# Reading a nanobody's interface with a Eubacteriales transporter

The starting design is a 119-residue nanobody (VHH) that lies across the strands of its target, a transporter from Eubacteriales. The target sequence may be just one domain of that protein.

Target sequence: MFFYNHQQPPGPPPSYVPKKPNGTPSLKAVDPGAIRFCRYKFTYIWPENGRGFWTWLVFVGPTSVAGFRWTRRGWRFWGTDIRNIDSFYC

Starting design: DVQLVESGGGLVQAGGSLRLSCAASGFTFSHKFMYWGRQAPGKGREWVSGIIKKKRFKAYASSVKGRFTISRDNAKNTLYLQMNNLKPEDTALYYCAKLDEDGDEDEYWGQGTQVTVSS

Backbone model:
Amino acid sequence: MFFYNHQQPPGPPPSYVPKKPNGTPSLKAVDPGAIRFCRYKFTYIWPENGRGFWTWLVFVGPTSVAGFRWTRRGWRFWGTDIRNIDSFYC
Amino acid sequence: DVQLVESGGGLVQAGGSLRLSCAASGFTFSHKFMYWGRQAPGKGREWVSGIIKKKRFKAYASSVKGRFTISRDNAKNTLYLQMNNLKPEDTALYYCAKLDEDGDEDEYWGQGTQVTVSS
């Protein structure tokens, strides 16, 4: 039976790191709402500052996202303003 | 000088209710995502419930969904956890935590408040 509560990640993230799209406009400049299609998916996020990381997105609102970020200690509850996201992959 | 102070724990019979509070200071509370975690004796920490900057979105661990309610009062800089239909398995030290904006693991948490549920 598939676990109906998608508010927690179903398991560890993919073991690969996606290629960041180069030479394309920032996703927030082209379609800042496109990240809503990543809800309840493993989503790799490149922040405006810092390293990219895997997430499990649970909430995608007009100005913020929330869910879980994969860290060395496992999944941790996490959220950020969409303006802090440079690009994403799901 | 970030400070989180949990209160409202205690001993309660199974099926009972408690309301936990987390008083926050030393940061702009309304700008932070917050969560409750717990640690039972001899076990690792377990995330219980999280809330975004506003009350619009709340998330719960499957073990507590439908029984626990997280809320916040940004005017009072206080995070709450209403716990209903408590079970012996809910016995733990409960702590609140704030998220850092950059996603680094600044696990800023308080000393916690003990919840003990007797069968």

All structures and binding effects here are model predictions, and experiments might show otherwise. Numbering runs sequentially along each chain, and residues belong to the binder unless marked as the target's.

Much of the starting interface is hydrophobic. In CDR1, F33 lies over target A66 and G79, and Y35 meets target F77. In CDR2, I52 and F57 rest against target F59, while K53 forms a salt bridge with target D81. Framework W47 covers target Q8, F68 and F77, and the Y60 backbone hydrogen-bonds to target Q7. In CDR3, L99 meets target F77 and W78, E107 pairs with target R76, and E101 sits near the like charge of target D81.

## The CDR1 and CDR2 face

What happens when F57E replaces an aromatic ring in CDR2 with an acid? The edit is predicted to destabilize the complex. F57 rests on target V58 and F59, whereas the new design cannot be placed reliably. A carboxylate is probably a poor cover for those nonpolar side chains, and the starting design remains the current lead.

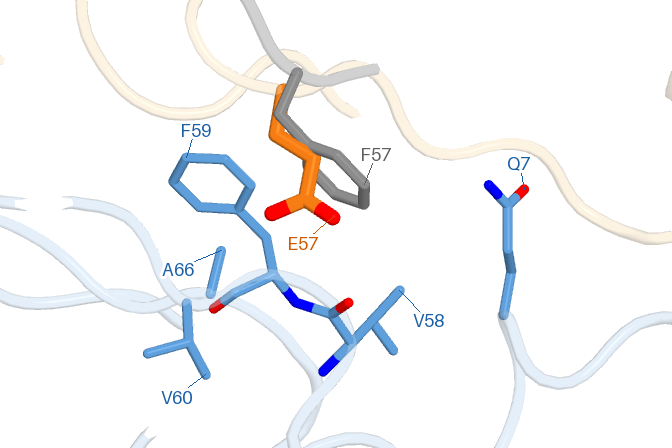
F57E overlaid on the earlier pose, with the old side chain in gray, the new one in orange, and target Q7, V58, F59, V60 and A66 in blue. Throughout, dashed lines are the polar contacts of just the one model drawn; the text follows the consensus of the predictions, so the two can differ.

How does G50D, also in CDR2, fare? It is predicted to destabilize the complex severely. G50 only grazes target F77, and with aspartate there is no trustworthy pose. Glycine has no side chain, so the edit may force both bulk and charge against that ring.

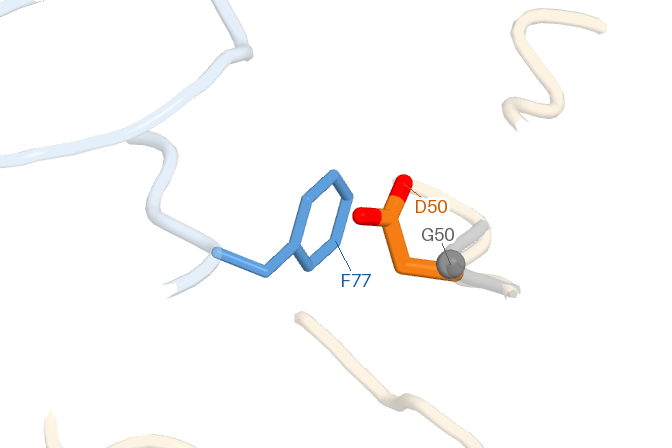
G50D overlaid on the earlier pose, beside target F77.

What does a single added hydroxyl do, as in the CDR1 edit F33Y? The prediction is a less stable complex. F33 lies over the small target residues A66 and G79, and the tyrosine design has no dependable placement. The hydroxyl may lack room or a hydrogen-bond partner there.

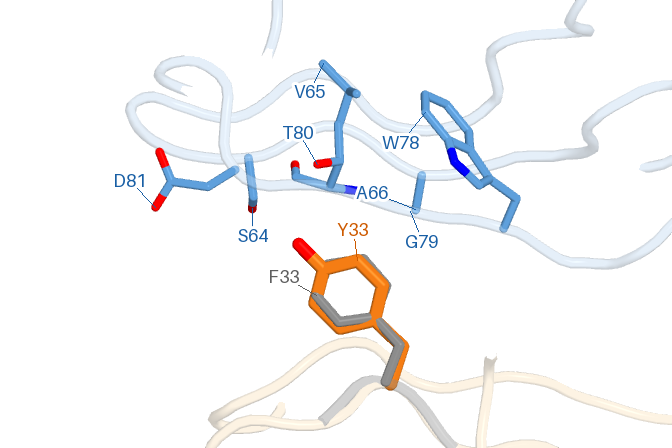
F33Y with nearby target residues, including A66, G79, T80 and D81.

## The CDR1 and CDR3 loops

What comes of adding a positive charge to CDR1 with S30R? Predicted stability stays about the same. Neither serine nor arginine keeps a steady hold on the target, which likely explains the indifference. The Y60 backbone gains a hydrogen bond to target N5, but the edit is not kept.

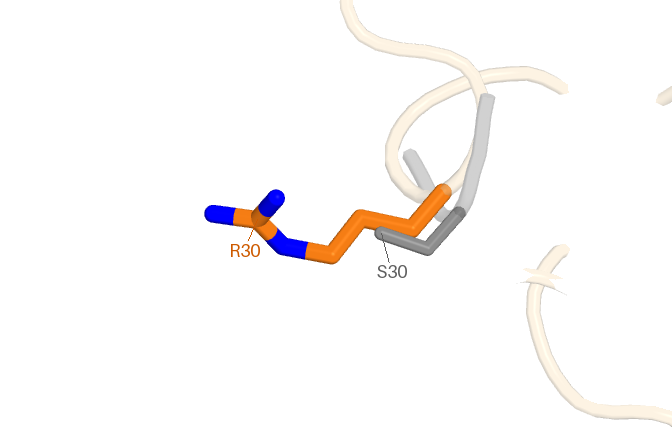
S30R, with no target residue near enough to draw.

And what of removing a negative charge from CDR3 with D102Q? The modelled complex is about as stable as before. Both side chains merely brush target R69. Elsewhere, the salt bridge between E107 and target R76 disappears at no evident cost. The current lead stands.

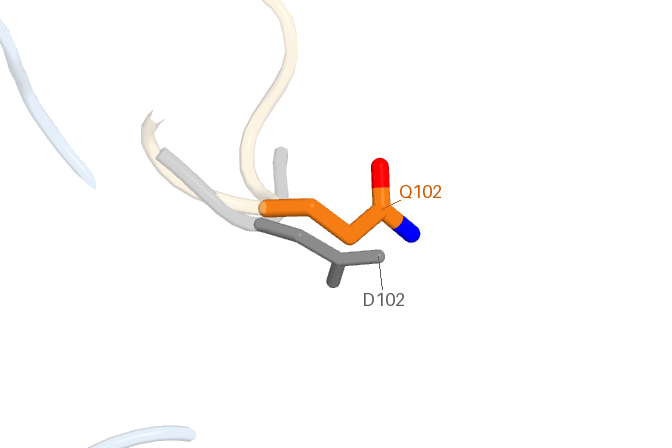
D102Q, with no target residue within drawing range.

## Along CDR2

Does a longer acid behave differently at position 50, in G50E? This edit too is predicted to destabilize the complex greatly. Glycine's light touch on target F77 gives way to a design with no reliable pose. The two acids together suggest a cramped, nonpolar spot, although they cannot separate the effect of size from that of charge.

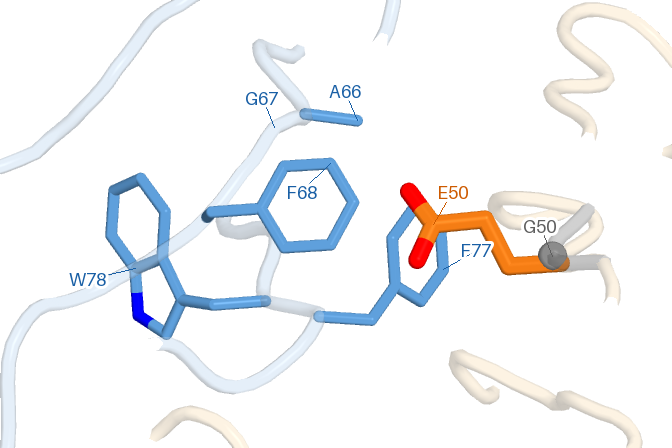
G50E overlaid on the earlier pose, among target A66, G67, F68, F77 and W78.

What follows from reversing a charge with K58D? A large loss of stability is predicted. K58 has only a glancing contact with target Q7, and the aspartate design cannot be positioned with confidence. So slight a contact does not explain so large an effect.

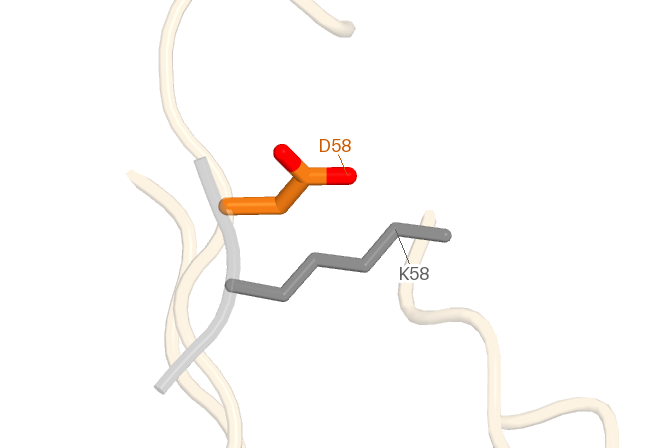
K58D, with no target residue close enough to show.

How does the complex respond when I51Y swaps a branched side chain for a ring? It is predicted to be strongly destabilized. I51 hardly reaches target F77, and the new pose is too uncertain to read. This position usually points into a nanobody's own core, so tyrosine might distort the support for CDR2.

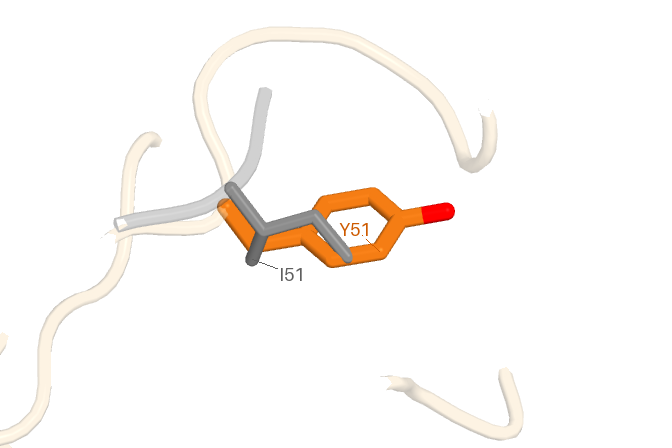
I51Y overlaid on the earlier pose, with no target residue near enough to draw.

## Around target R76 and F77

What if Y35L trades a CDR1 ring for a smaller hydrophobic side chain? Little changes in predicted stability. Y35 leans on target F77, while leucine makes no lasting contact. However, F57 and A59 now reach target F77, and R56 meets target F59. These gains may offset the losses, which also include F33 on target A66, W47 on target Q8 and the Y60 hydrogen bond to target Q7. Y35 stays in the current lead.

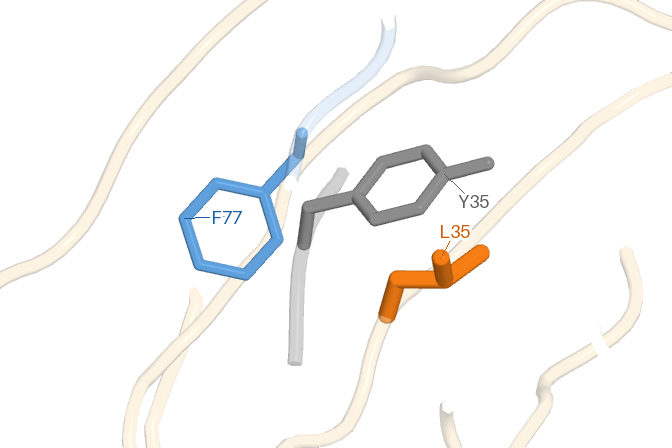
Y35L beside target F77.

What is the effect of making a CDR3 acid nonpolar with E107I? The edit is predicted to be roughly neutral. E107 lies against target R76 and forms a salt bridge with it, and isoleucine keeps neither contact. Meanwhile A59 settles on target Q7, the Y60 backbone bonds to target N5, and E101 is no longer close to target D81. Either these shifts compensate or the bridge is worth little. The edit is not carried forward.

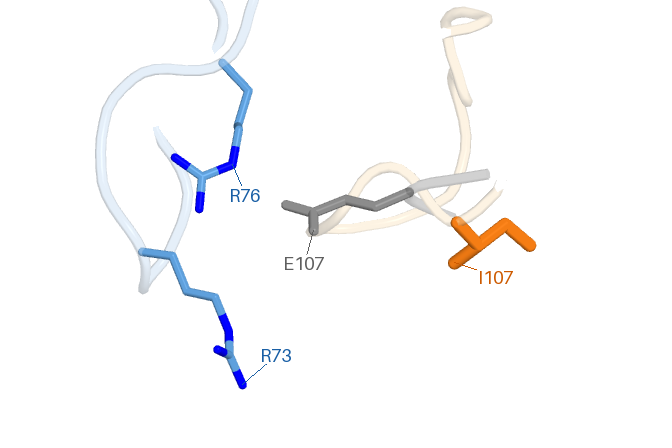
E107I near target R73 and R76.

## CDR2 opposite target Q7, F59 and D81

Where does F57L, which keeps the position hydrophobic, leave the design? It is predicted to destabilize the complex sharply. Phenylalanine covers target V58 and F59, but leucine yields no convincing pose. Hydrophobicity alone seems insufficient, and the ring's reach and flat face may be what this patch needs.

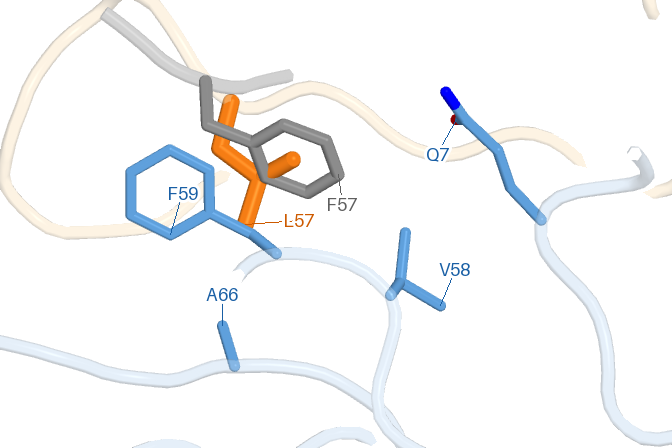
F57L with target Q7, V58, F59 and A66.

What about exchanging one positive side chain for another with K53R? Computed stability is essentially unchanged. Arginine keeps the salt bridge to target D81, so either cation appears to serve. The same shifts at A59, Y60 and E101 appear as with E107I, again without net benefit, and lysine is retained.

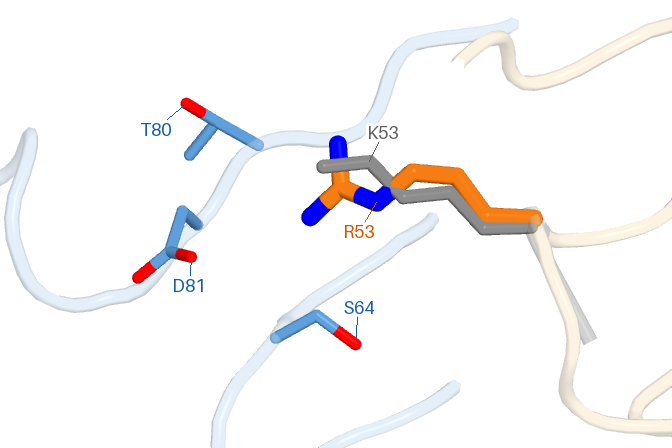
K53R near target S64, T80 and D81.

How does A59R, from a methyl group to a long cation, turn out? The complex is predicted to become far less stable. A59 just skims target Q7, and the arginine design has no credible placement. Crowding at the interface is a plausible cause, though no contacts confirm it.

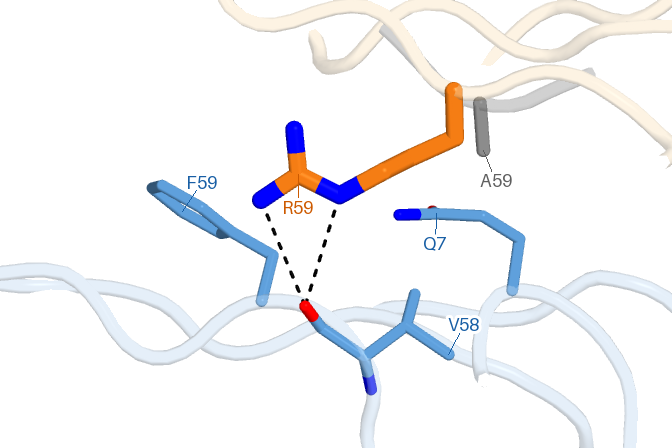
A59R with target Q7, V58 and F59.

## CDR3 and the target's arginine-rich turn

What happens when E105D shortens a CDR3 acid by one methylene? The edit is predicted to stabilize the complex greatly. E105 only brushes target T71 and R73, whereas D105 forms a salt bridge with target R72. The shorter side chain may hold its carboxylate in a better place on this positive turn. Other shifts could contribute, since L99 trades target F77 for target R69 and A59 closes onto target Q7. This design becomes the current lead.

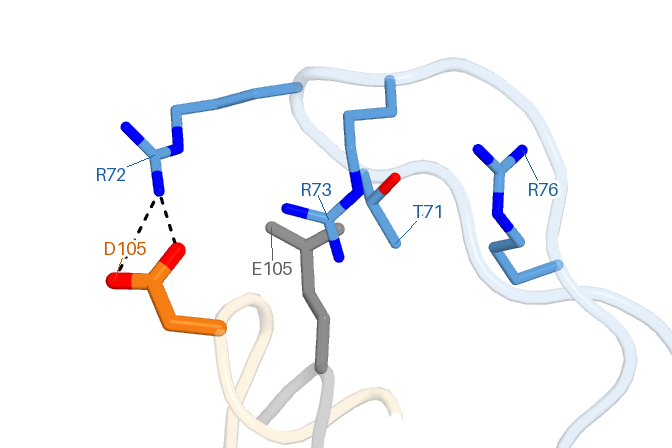
E105D among target T71, R72, R73 and R76.

## CDR2 positions 57 and 58

With D105 in place, how does F57E fare? Relative to the current lead, it is predicted to destabilize the complex heavily. The pose shifts, and in place of the ring's contacts with target V58 and F59, glutamate lies against target G61 and T63 and hydrogen-bonds to target T63 and S64. Framework G44 and R45 gain hydrogen bonds to target Q8 and W75, respectively, but R45 also approaches the like charge of target R76. W47 loses target Q8, and A59 and Y60 lose target Q7. The new polar contacts apparently cannot repay these losses, and F57 stays.

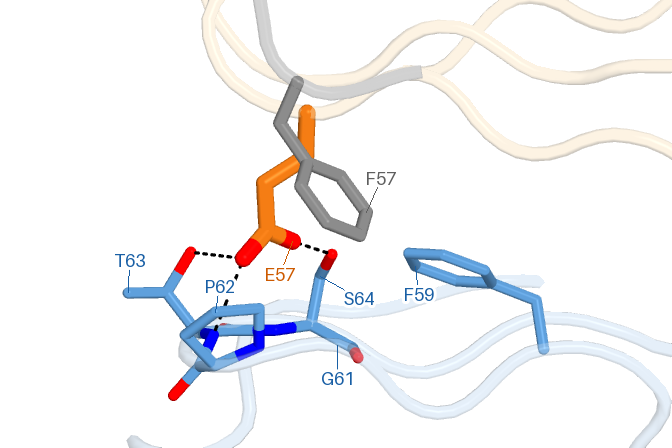
F57E with the old binder overlaid on the new pose, near target F59, G61, P62, T63 and S64.

What does trimming a lysine with K58A do to the current lead? It is predicted to stabilize the complex, and the edit is kept. Alanine, like lysine, only grazes target Q7, so the position's own contacts do not explain the gain. K58D also removes the positive charge, yet fares far worse on the starting design. Aspartate itself may therefore be the trouble there, perhaps through its negative charge or its poor fit to a strand.

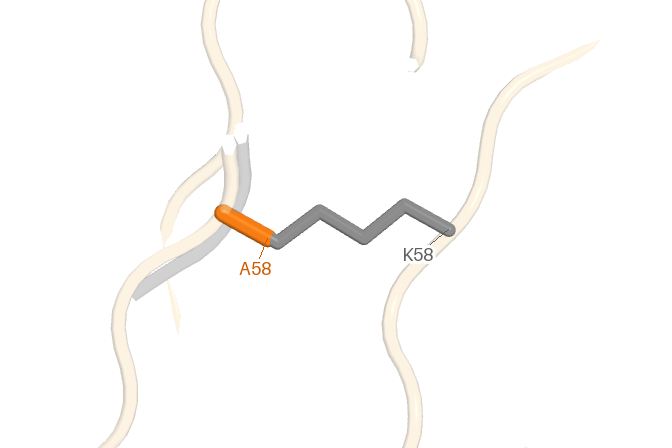
K58A, with no target residue close enough to draw.

## The whole interface

The best design overall is K58A+E105D, which has a confidently modelled interface and is predicted to form a far more stable complex than the start.

Final sequence: DVQLVESGGGLVQAGGSLRLSCAASGFTFSHKFMYWGRQAPGKGREWVSGIIKKKRFAAYASSVKGRFTISRDNAKNTLYLQMNNLKPEDTALYYCAKLDEDGDDDEYWGQGTQVTVSS

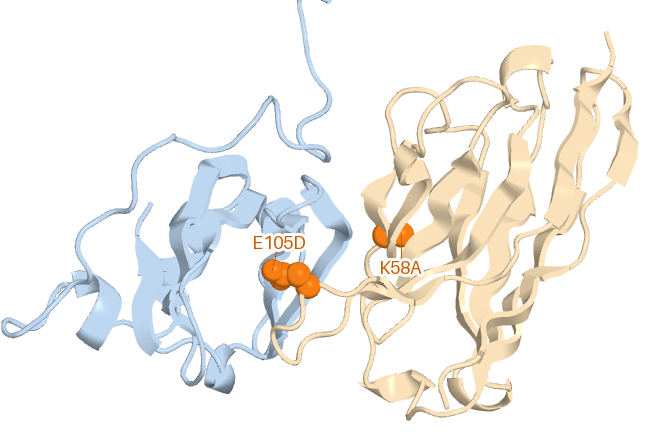
The final complex, with the target in pale blue, the binder in pale orange and the side chains of K58A+E105D as orange spheres.

What, then, does this target want from a binder? The predictions favor a hydrophobic face over its strands, with F33 on target A66, G79 and T80, I52 on target F59, and F57 on target V58 and F59. Phenylalanine is preferred at both 33 and 57 over the alternatives tried. W47 and Y35 cover target F77, although 35 tolerates leucine, and L99 meets target R69 and W78. No edit tests W47, I52 or L99.

Around that face, the predictions favor lysine or arginine at 53, opposite target D81, and alanines at 58 and 59, next to where the Y60 backbone bonds to target N5 and Q7. They prefer aspartate to glutamate at 105, although its bridge to target R72 is not among the final design's main contacts. The pairing of E107 with target R76 persists but appears dispensable.

The changes to avoid, by these predictions, are an acid in place of G50, tyrosine at 33 or 51, glutamate or leucine at 57, aspartate at 58 and arginine at 59. Several of these positions scarcely touch the target, so a light contact does not mean that a position is free to change.